Biochemist: The target is the plasmid stabilization system protein from Leptonema illini, possibly just one domain of it: MRKVTVDPAAIQDIAEASRFYNRERQGLGKIFREFVQTALRQVAKQPDLYAYIAKPYRGYFMDRYPFTVYYRETEDGIHILAVLHQRRHPDYWKERLKDNAE

The starting antibody Fv, numbered sequentially along each chain, is: VH: QVQLVQSGAEVKKPGSSVKVSCKASGGLLSDYDISWVRQAPGQGLEWMGGISTERKTANYAQKFQGRVTITADESTSTAYMELSSLRSEDTAVYYCARGNIFDDDSDSNILSSFYIWGQGTTVTVSS VL: QSALTQPASVSASPGQSITISCTGTSSDFGDDDDASWYQQHPGKAPKLLIFDFDMYLSGVSHRFSGSKSGNTASLTISGLQAEDEADYYCSSAADDGVVVFGTGTKVTVL

Predicted complex (target, then binder):
């Protein structure tokens, strides 16, 4: 079974976005988090479906919310590096690579 | 990555108070929520409460309501837990942990998990 | 608030698989609330393994897997190794932002 591993920084990305949506309307953050969970599981089912942004990293551009999931394929699944708003600078996610030198 | 470093062990008399610190290094405390979890000798984990550093509001487990105060000082990236009216059964290891606390009606998801923990602070209450 | 129910202990030989259950009450767990799992070695802080019942923190061994069925979350450790001997806790968050831990399970590798 394909496994989804998540970087702590990506957990925080989702938390920040969820807080934003909760400030817009109570309960909207939960709907966002559930949509992200579904998206992560979908990416894990077909991890090579989405285009490389910069090898070995790929980007899944979400439809419902303006966020991109940055990930790479691992031996038994995927590793989620970041979940960032699409208005961020296209290279912003690369800041996470400095901390993931393993 | 962020580390949580707690203050050292404490020995206290019954009826006194203890204040444990939890300093976040490698990141800003304002970006995270901090919870406090204790563990008495030979016992399981027990959530005491947490603070939303963005809103500067605390939420407490009912068992500790009235005895525990959780605060944060963003300028020093330090959270605090103060437990008053100490009893011998308060002897435990006290952990701070980074997780997320939301105001919404439910939060049993990816964000409520404690993904970073402090090393623990042993508090011994004896007469 | 009631603790989530776990078996007190589970043991098996190296190379075998074990499963730890975590069952909530109707008020604390079972409303599609997701579970997290923590590993704690003696004298050390707990370490997050699994959240959302089947998502993993970076660096967790592939031998750990999580699942959920109804009001019960499960942690499975396959290919049991000596370093897996530890205490394991599940957790869930209630609607009011209160966190509830399970009673804990001691895993012994024979």
């Amino acid at each position: 079974m394909r496994k989804v591993t998540v970087d702590p920084a990506a957990i925080q990305d989702i938390a920040e976005a969820s807080r934003f949506y909760n400030r817009e309307r109570q309960g909207l953050g939960k709907i966002f988090r559930e949509f992200v969970q579904t998206a992560l599981r979908q990416v894990a089912k077909q991890p090579d479906l989405y285009a490389y942004i910069a090898k070995p990293y790929r980007g899944y551009f979400m439809d419902r919310y303006p966020f991109t999931v940055y990930y790479r394929e691992t031996e038994d699944g995927i590793h989620i590096l970041a979940v960032l708003h699409q208005r961020r600078h296209p290279d912003y996610w690369k800041e996470r690579l400095k901390d993931n030198a393993e | 990555q962020v580390q949580l470093v707690q203050s050292g062990a404490e020995v206290k008399k019954p009826g006194s108070s203890v204040k444990v610190s939890c300093k976040a290094s490698g990141g800003l405390l304002s970006d995270y929520d901090i919870s406090w979890v204790r563990q008495a000798p030979g016992q399981g984990l027990e959530w005491m409460g947490g603070i939303s550093t963005e809103r500067k509001t605390a939420n407490y487990a009912q068992k500790f309501q009235g005895r525990v105060t959780i605060t944060a000082d963003e300028s020093t990236s330090t959270a605090y837990m103060e437990l008053s009216s100490l009893r011998s059964e308060d002897t435990a290891v006290y952990y701070c942990a980074r997780g997320n606390i939301f105001d919404d009606d439910s939060d049993s998801n990816i964000l409520s998990s404690f993904y970073i923990w402090g090393q623990g602070t042993t508090v011994t209450v004896s007469s | 608030q009631s603790a989530l129910t776990q078996p007190a202990s589970v043991s098996a030989s190296p190379g075998q698989s074990i499963t730890i259950s975590c069952t909530g009450t109707s008020s604390d767990f079972g409303d599609d609330d997701d579970a997290s799992w923590y590993q704690q070695h003696p004298g050390k802080a707990p370490k997050l393994l699994i959240f959302d019942f089947d998502m993993y923190l970076s660096g967790v061994s592939h031998r750990f897997s999580g699942s959920k069925s109804g009001n019960t979350a499960s942690l499975t450790i396959s290919g049991l190794q000596a370093e897996d001997e530890a205490d394991y806790y599940c957790s869930s968050a209630a609607d009011d932002g209160v966190v509830v831990f399970g009673t804990g399970t001691k895993v012994t590798v024979l």

Structural biologist: All structures and binding outcomes here are computer predictions, not measurements.

Biochemist: What happens with VH Tyr32 to His plus VL Tyr56 to Asn?

Structural biologist: Tyr32 rests against the target's Gln12. Tyr56, in CDR-L2, lies over the target's Lys3 and Thr5 and pairs its backbone with Val4 and Val6. This variant is predicted to diminish binding sharply. The antibody shifts, and although His32 hydrogen-bonds to Gln12, Asn56 keeps only the Val6 bond. The ring may help hold CDR-L2 along that target strand.

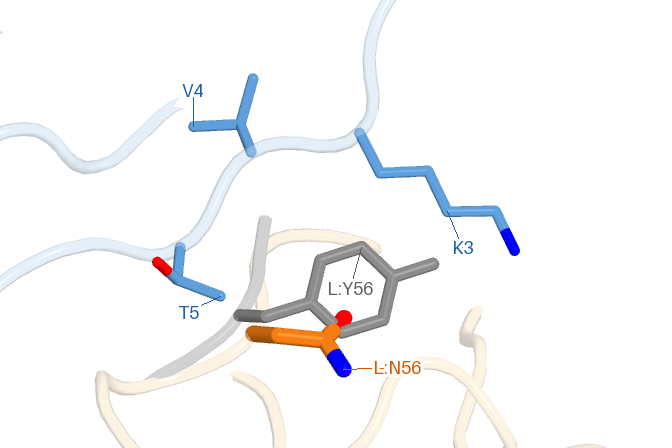
VL Tyr56 to Asn beside the target's Lys3, Val4 and Thr5, with the old side chain gray, the new one orange and the target blue. These views use one predicted model apiece and draw its polar contacts as dashes; the description keeps to bonds found in a majority of the models.

Biochemist: And VL Asp34 to Arg with VL Tyr56 to Thr?

Structural biologist: Asp34 has no stable contact, while Tyr56 lines the target strand. Again, the pair is predicted to diminish binding greatly. Thr56 retains the target's Thr5 and Val6 but loses Lys3 and Val4. Arg34 also sits near the target's Arg33, so repulsion could contribute.

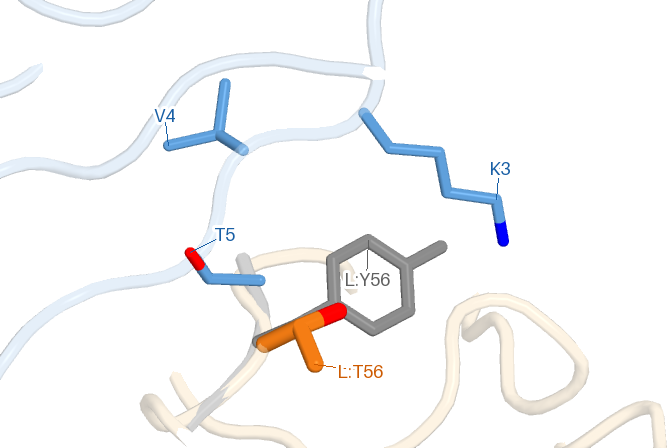
VL Tyr56 to Thr, with the target's Lys3, Val4 and Thr5.

Biochemist: What about VH Phe102 to Ala and VH Asp105 to Val, in CDR-H3?

Structural biologist: Phe102 covers Ala15, Ser18 and Arg19 on a target helix, and Asp105 grazes the target's Gln26. Predicted binding hardly changes. Ala102 makes no lasting contact and Val105 only brushes the target's Lys30, so the ring seems less important than its contacts suggest.

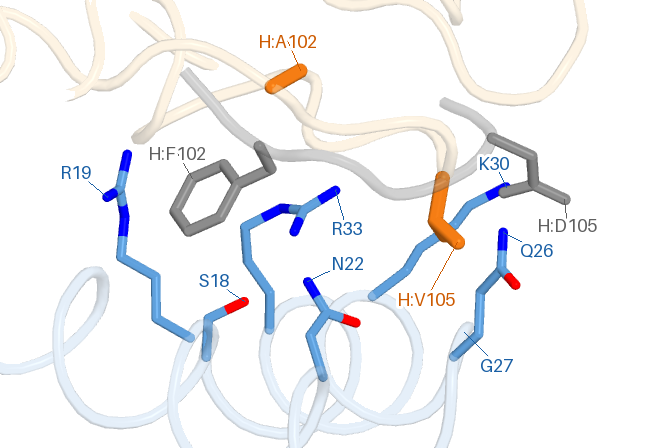
VH Phe102 to Ala and Asp105 to Val, with target residues including Ser18, Arg19, Gln26 and Lys30.

Biochemist: Suppose we combine VH Asn109 to Arg and VL Tyr56 to Val?

Structural biologist: Asn109 hydrogen-bonds to the target's Arg33, and Tyr56 spans Lys3 to Val6. Binding is predicted to diminish steeply. The antibody repositions, with Arg109 hardly reaching Arg33. Val56, like threonine, misses Lys3 and Val4, suggesting that a small branched side chain cannot stand in for the ring.

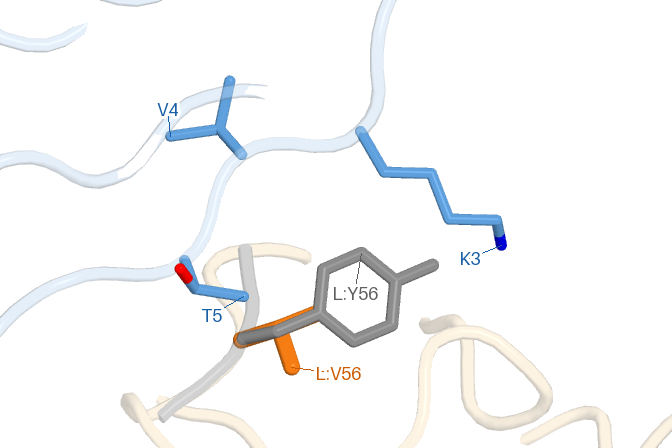
VL Tyr56 to Val, with the target's Lys3, Val4 and Thr5.

Biochemist: How do VL Phe51 to Tyr and VL Asp54 to Tyr fare?

Structural biologist: Framework residue Phe51 nestles against the target's Val6 and Ile11, and Asp54 forms a salt bridge with its Arg41. They are predicted to diminish binding substantially. Tyr51 keeps only Ile11, and Tyr54 merely skims Val4, Gln37 and Arg41. The lost charge pair is a plausible cause, as is a hydroxyl beside a hydrophobic patch.

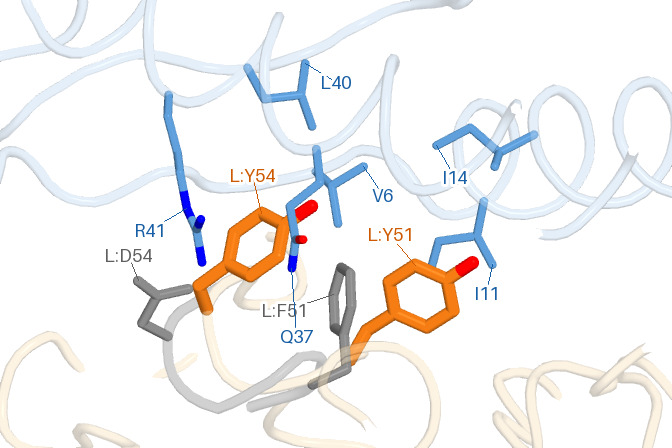
VL Phe51 to Tyr and Asp54 to Tyr, with target residues including Val6, Ile11, Gln37 and Arg41.

Biochemist: What of VH Asn100 to Asp with VH Asp107 to Trp?

Structural biologist: Asn100 touches the target's Ala15 and hydrogen-bonds to Arg19, while Asp107 pairs with its Arg33. Binding is expected to stay about level. Asp100 is left just grazing Ile11 and Ala15, and Trp107 finds no partner. These polar contacts may be exposed enough for water to replace them cheaply.

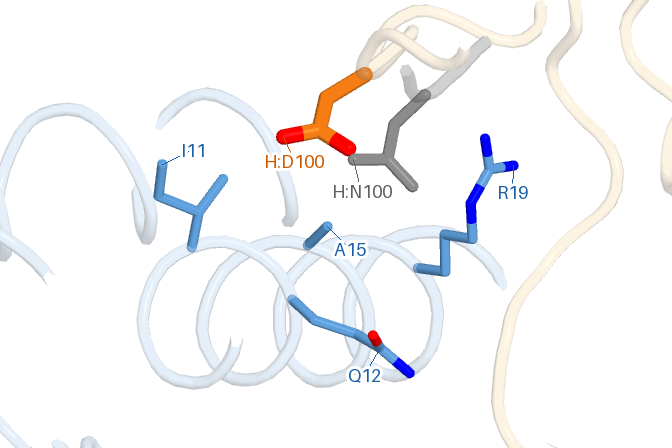
VH Asn100 to Asp, with the target's Ile11, Gln12, Ala15 and Arg19.

Biochemist: And VH Leu111 to Met alongside VL Asp54 to Ser?

Structural biologist: Leu111 sits against the target's Ile14, Ala15 and Arg33, and Asp54 bridges to its Arg41. This is predicted to diminish binding heavily. Met111 settles on Ile11 and Ala15, while Ser54 loses touch with the target. Both uncharged replacements of Asp54 accompany large losses, which points to the salt bridge without isolating it.

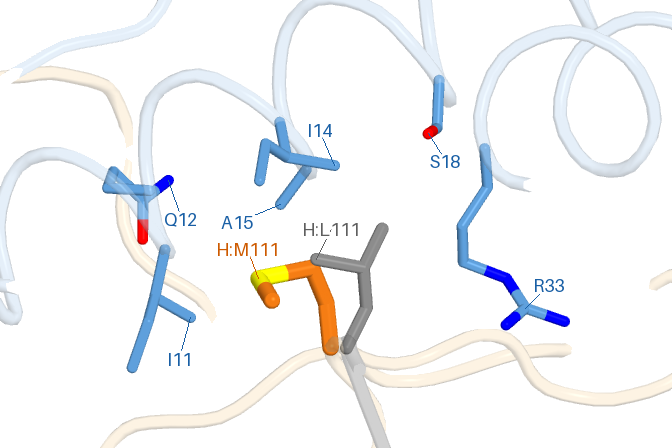
VH Leu111 to Met, with target residues including Ile11, Ile14, Ala15 and Arg33.

Biochemist: What does VH Tyr115 to Arg do with VL Phe51 to Tyr?

Structural biologist: Tyr115 leans on the target's Pro8 and Ile11 and hydrogen-bonds to Gln12. Phe51 meets Val6 and Ile11. The combination is predicted to diminish binding. Tyr51 keeps those partners this time, but Arg115 holds only Pro8. A flexible, charged side chain probably covers this nonpolar surface poorly, though the added hydroxyl may also cost something.

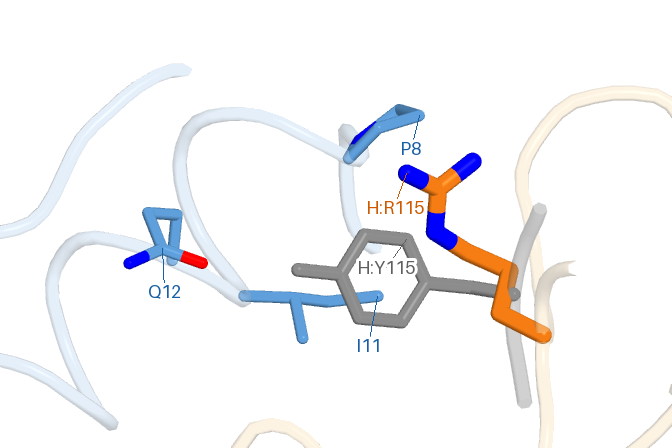
VH Tyr115 to Arg, with the target's Pro8, Ile11 and Gln12.

Biochemist: How about VH Ile101 to Phe and VL Phe53 to Lys?

Structural biologist: Ile101 makes no consistent contact, and Phe53 only brushes the target's Arg41. Together they are predicted to boost binding, and this variant becomes the parent sequence. Neither new side chain steadily touches the target, so the contacts do not explain the gain.

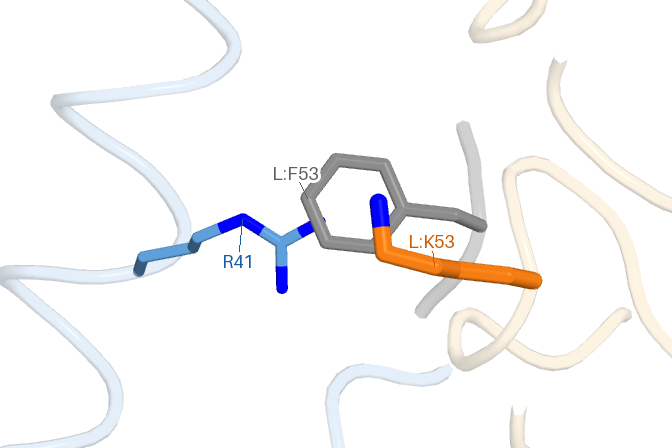
VL Phe53 to Lys, with the target's Arg41.

Biochemist: On that parent sequence, what follows from VH Arg98 to Tyr and VH Phe102 to Tyr?

Structural biologist: Here Arg98 rests on the target's Gln12, and Phe102 on Ala15, Ser18, Arg19 and Arg33. The prediction is essentially unchanged binding, so the parent sequence stays. Neither tyrosine engages the target, and VH Asp104 lets go of its Asn22 and Arg33. VH Tyr32 picks up Gln12, perhaps compensating.

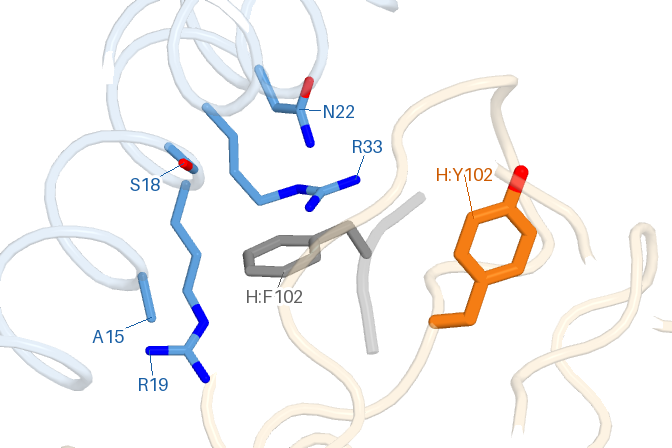
VH Phe102 to Tyr, with target residues including Ala15, Ser18, Arg19 and Arg33.

Biochemist: And VH Ser108 to Glu plus VL Tyr56 to Gln?

Structural biologist: Ser108 is at the fringe of the target's Arg33, and Tyr56 still runs along the strand. These replacements are predicted to diminish binding drastically. The antibody moves, Glu108 finds no partner, and Gln56 keeps just Thr5 and Val6. Every replacement of Tyr56 so far loses Lys3 and Val4, a strong hint that the ring matters, although none comes alone.

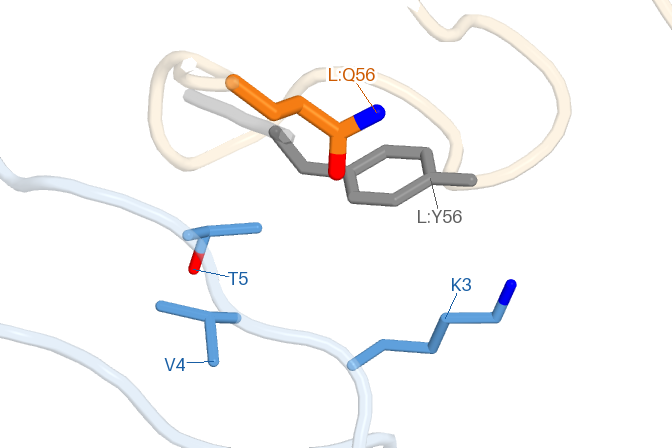
VL Tyr56 to Gln, with the target's Lys3, Val4 and Thr5.

Biochemist: What comes of VH Glu54 to Ile with VH Tyr115 to Ser?

Structural biologist: Glu54, in CDR-H2, hydrogen-bonds to the target's Asn22, and Tyr115 covers its Pro8 and Ile11. The variant is predicted to diminish binding severely. Ile54 lies against Arg19, while Ser115 no longer reaches the target. Uncovering Ile11 would fit the Arg115 result, but removing an acid near target arginines could also matter.

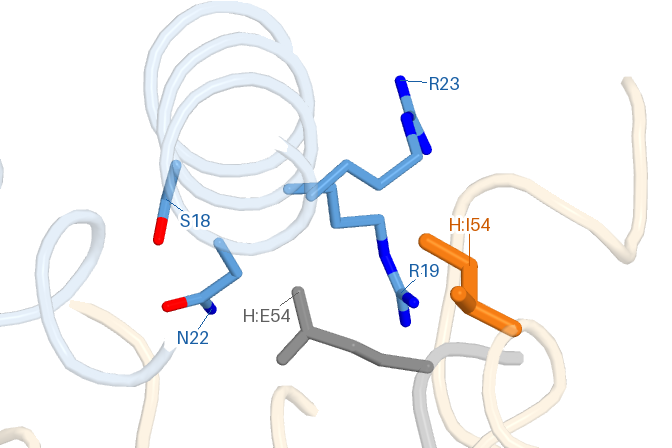
VH Glu54 to Ile, with the target's Ser18, Arg19, Asn22 and Arg23.

Biochemist: Consider VH Ser30 to Trp and VH Ser106 to Asn.

Structural biologist: Ser30 has no regular partner, and Ser106 scarcely meets the target's Lys30. Modelled binding remains much the same. Neither new residue makes a stable contact, so these positions seem to have room to spare.

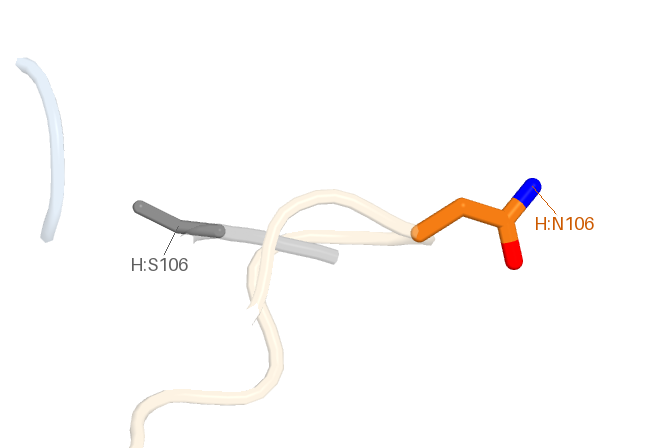
VH Ser106 to Asn, with the old binder laid onto the new pose and no target residue near enough to draw.

Biochemist: What about VL Asp52 to Gln and VL Leu57 to Gly?

Structural biologist: Asp52 hydrogen-bonds to the target's Gln37 and forms a salt bridge with Arg41, while Leu57 contacts its Pro8. Here binding is predicted to diminish by a wide margin. The antibody shifts, leaving Gln52 glancing off Arg33 and Gln37, and Gly57 off Thr5 and Val6. VL Ser58 loses its bond to the target's Asp7. Lost charge, lost packing and a floppier CDR-L2 could each contribute.

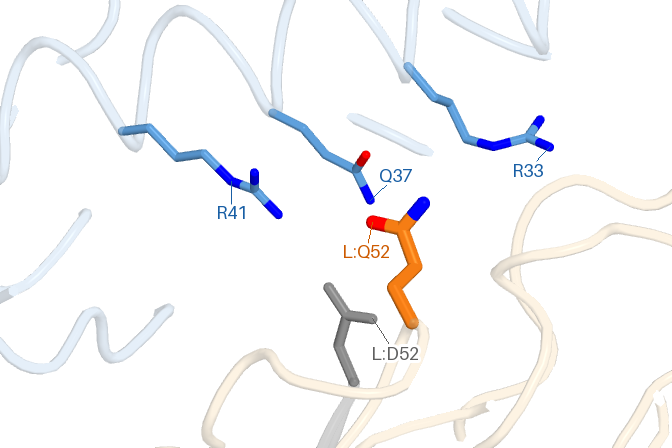
VL Asp52 to Gln, with the target's Arg33, Gln37 and Arg41.

Biochemist: And VH Asn109 to Ser with VH Ile110 to Val?

Structural biologist: In this parent sequence Asn109 has no steady contact, and Ile110 rests on the target's Gln37. The pair is predicted to boost binding and is carried forward as the parent sequence. Neither smaller residue holds a contact, and VH Arg98 now approaches the target's like-charged Arg19, so the interface offers no explanation. CDR-H3 may simply settle more easily.

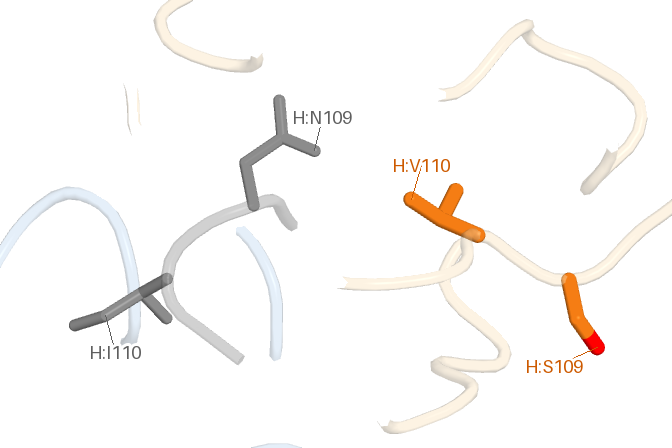
VH Ile110 to Val and Asn109 to Ser, with the old binder laid onto the new pose and no target residue near enough to draw.

Biochemist: From there, what do VH Phe102 to Tyr and VH Ser106 to Ala give?

Structural biologist: Phe102 lies across the target's Ala15, Ser18, Arg19 and Arg33, and Ser106 grazes its Gln26. They are predicted to diminish binding. Ala106 still skims Gln26, but Tyr102 disengages, and the links from VH Asp31 to the target's Arg19 and VH Asp104 to its Asn22 disappear. Tyr102 is tolerated in an earlier variant, so the cost may depend on the surrounding loop or on Ala106.

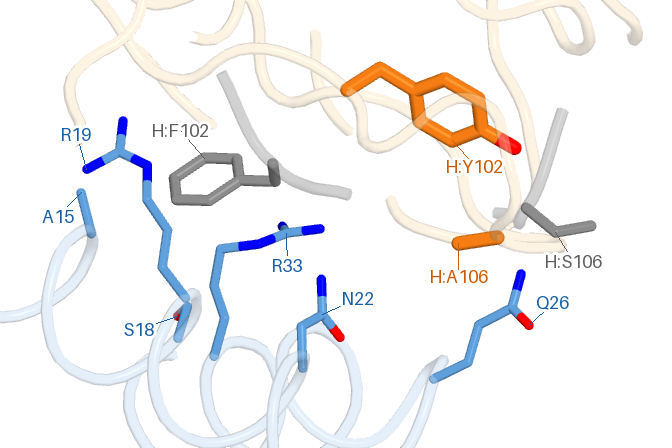
VH Phe102 to Tyr and Ser106 to Ala, with target residues including Ala15, Arg19, Asn22 and Gln26.

Biochemist: Which design is best overall?

Structural biologist: The one carrying VH Ile101 to Phe, VH Asn109 to Ser, VH Ile110 to Val and VL Phe53 to Lys. These are predicted to boost binding greatly over the start, with a confidently modelled interface. Its sequence is: VH: QVQLVQSGAEVKKPGSSVKVSCKASGGLLSDYDISWVRQAPGQGLEWMGGISTERKTANYAQKFQGRVTITADESTSTAYMELSSLRSEDTAVYYCARGNFFDDDSDSSVLSSFYIWGQGTTVTVSS VL: QSALTQPASVSASPGQSITISCTGTSSDFGDDDDASWYQQHPGKAPKLLIFDKDMYLSGVSHRFSGSKSGNTASLTISGLQAEDEADYYCSSAADDGVVVFGTGTKVTVL

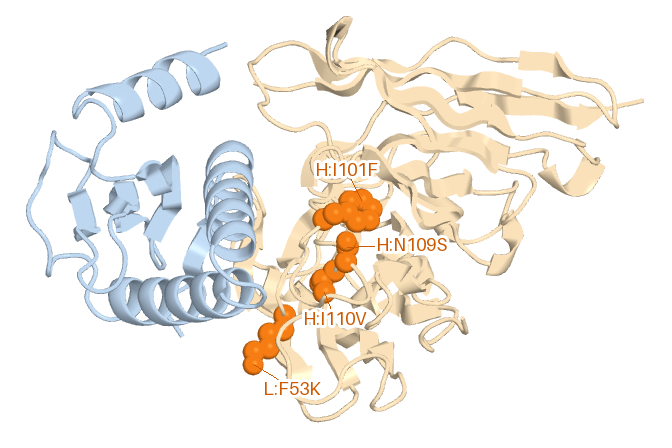
The final complex, with the target pale blue, the binder pale orange and side chains that differ from the start as orange spheres.

Biochemist: So what does this target want from a binder?

Structural biologist: The predictions favor CDR-L2 lying along the target strand from Lys3 to Val6, with the ring of VL Tyr56 on top. They favor covering the target's Val6, Pro8 and Ile11 with VL Phe51, VL Leu57 and VH Tyr115, and keeping the acids VL Asp52 and Asp54 by its Gln37 and Arg41. In the best design, VH Asp31, Asp33, Glu54 and Asp104 also meet the target's Arg19, Arg23 and Arg33, though support for their importance is weaker.

The predictions disfavor nonaromatic residues at VL 56 or VH 115, tyrosine at VL 51, and neutralizing those VL acids. CDR-H3 is more forgiving, and both gains involve residues that end up without steady target contact. Since replacements always come in pairs, each single-position preference remains an inference.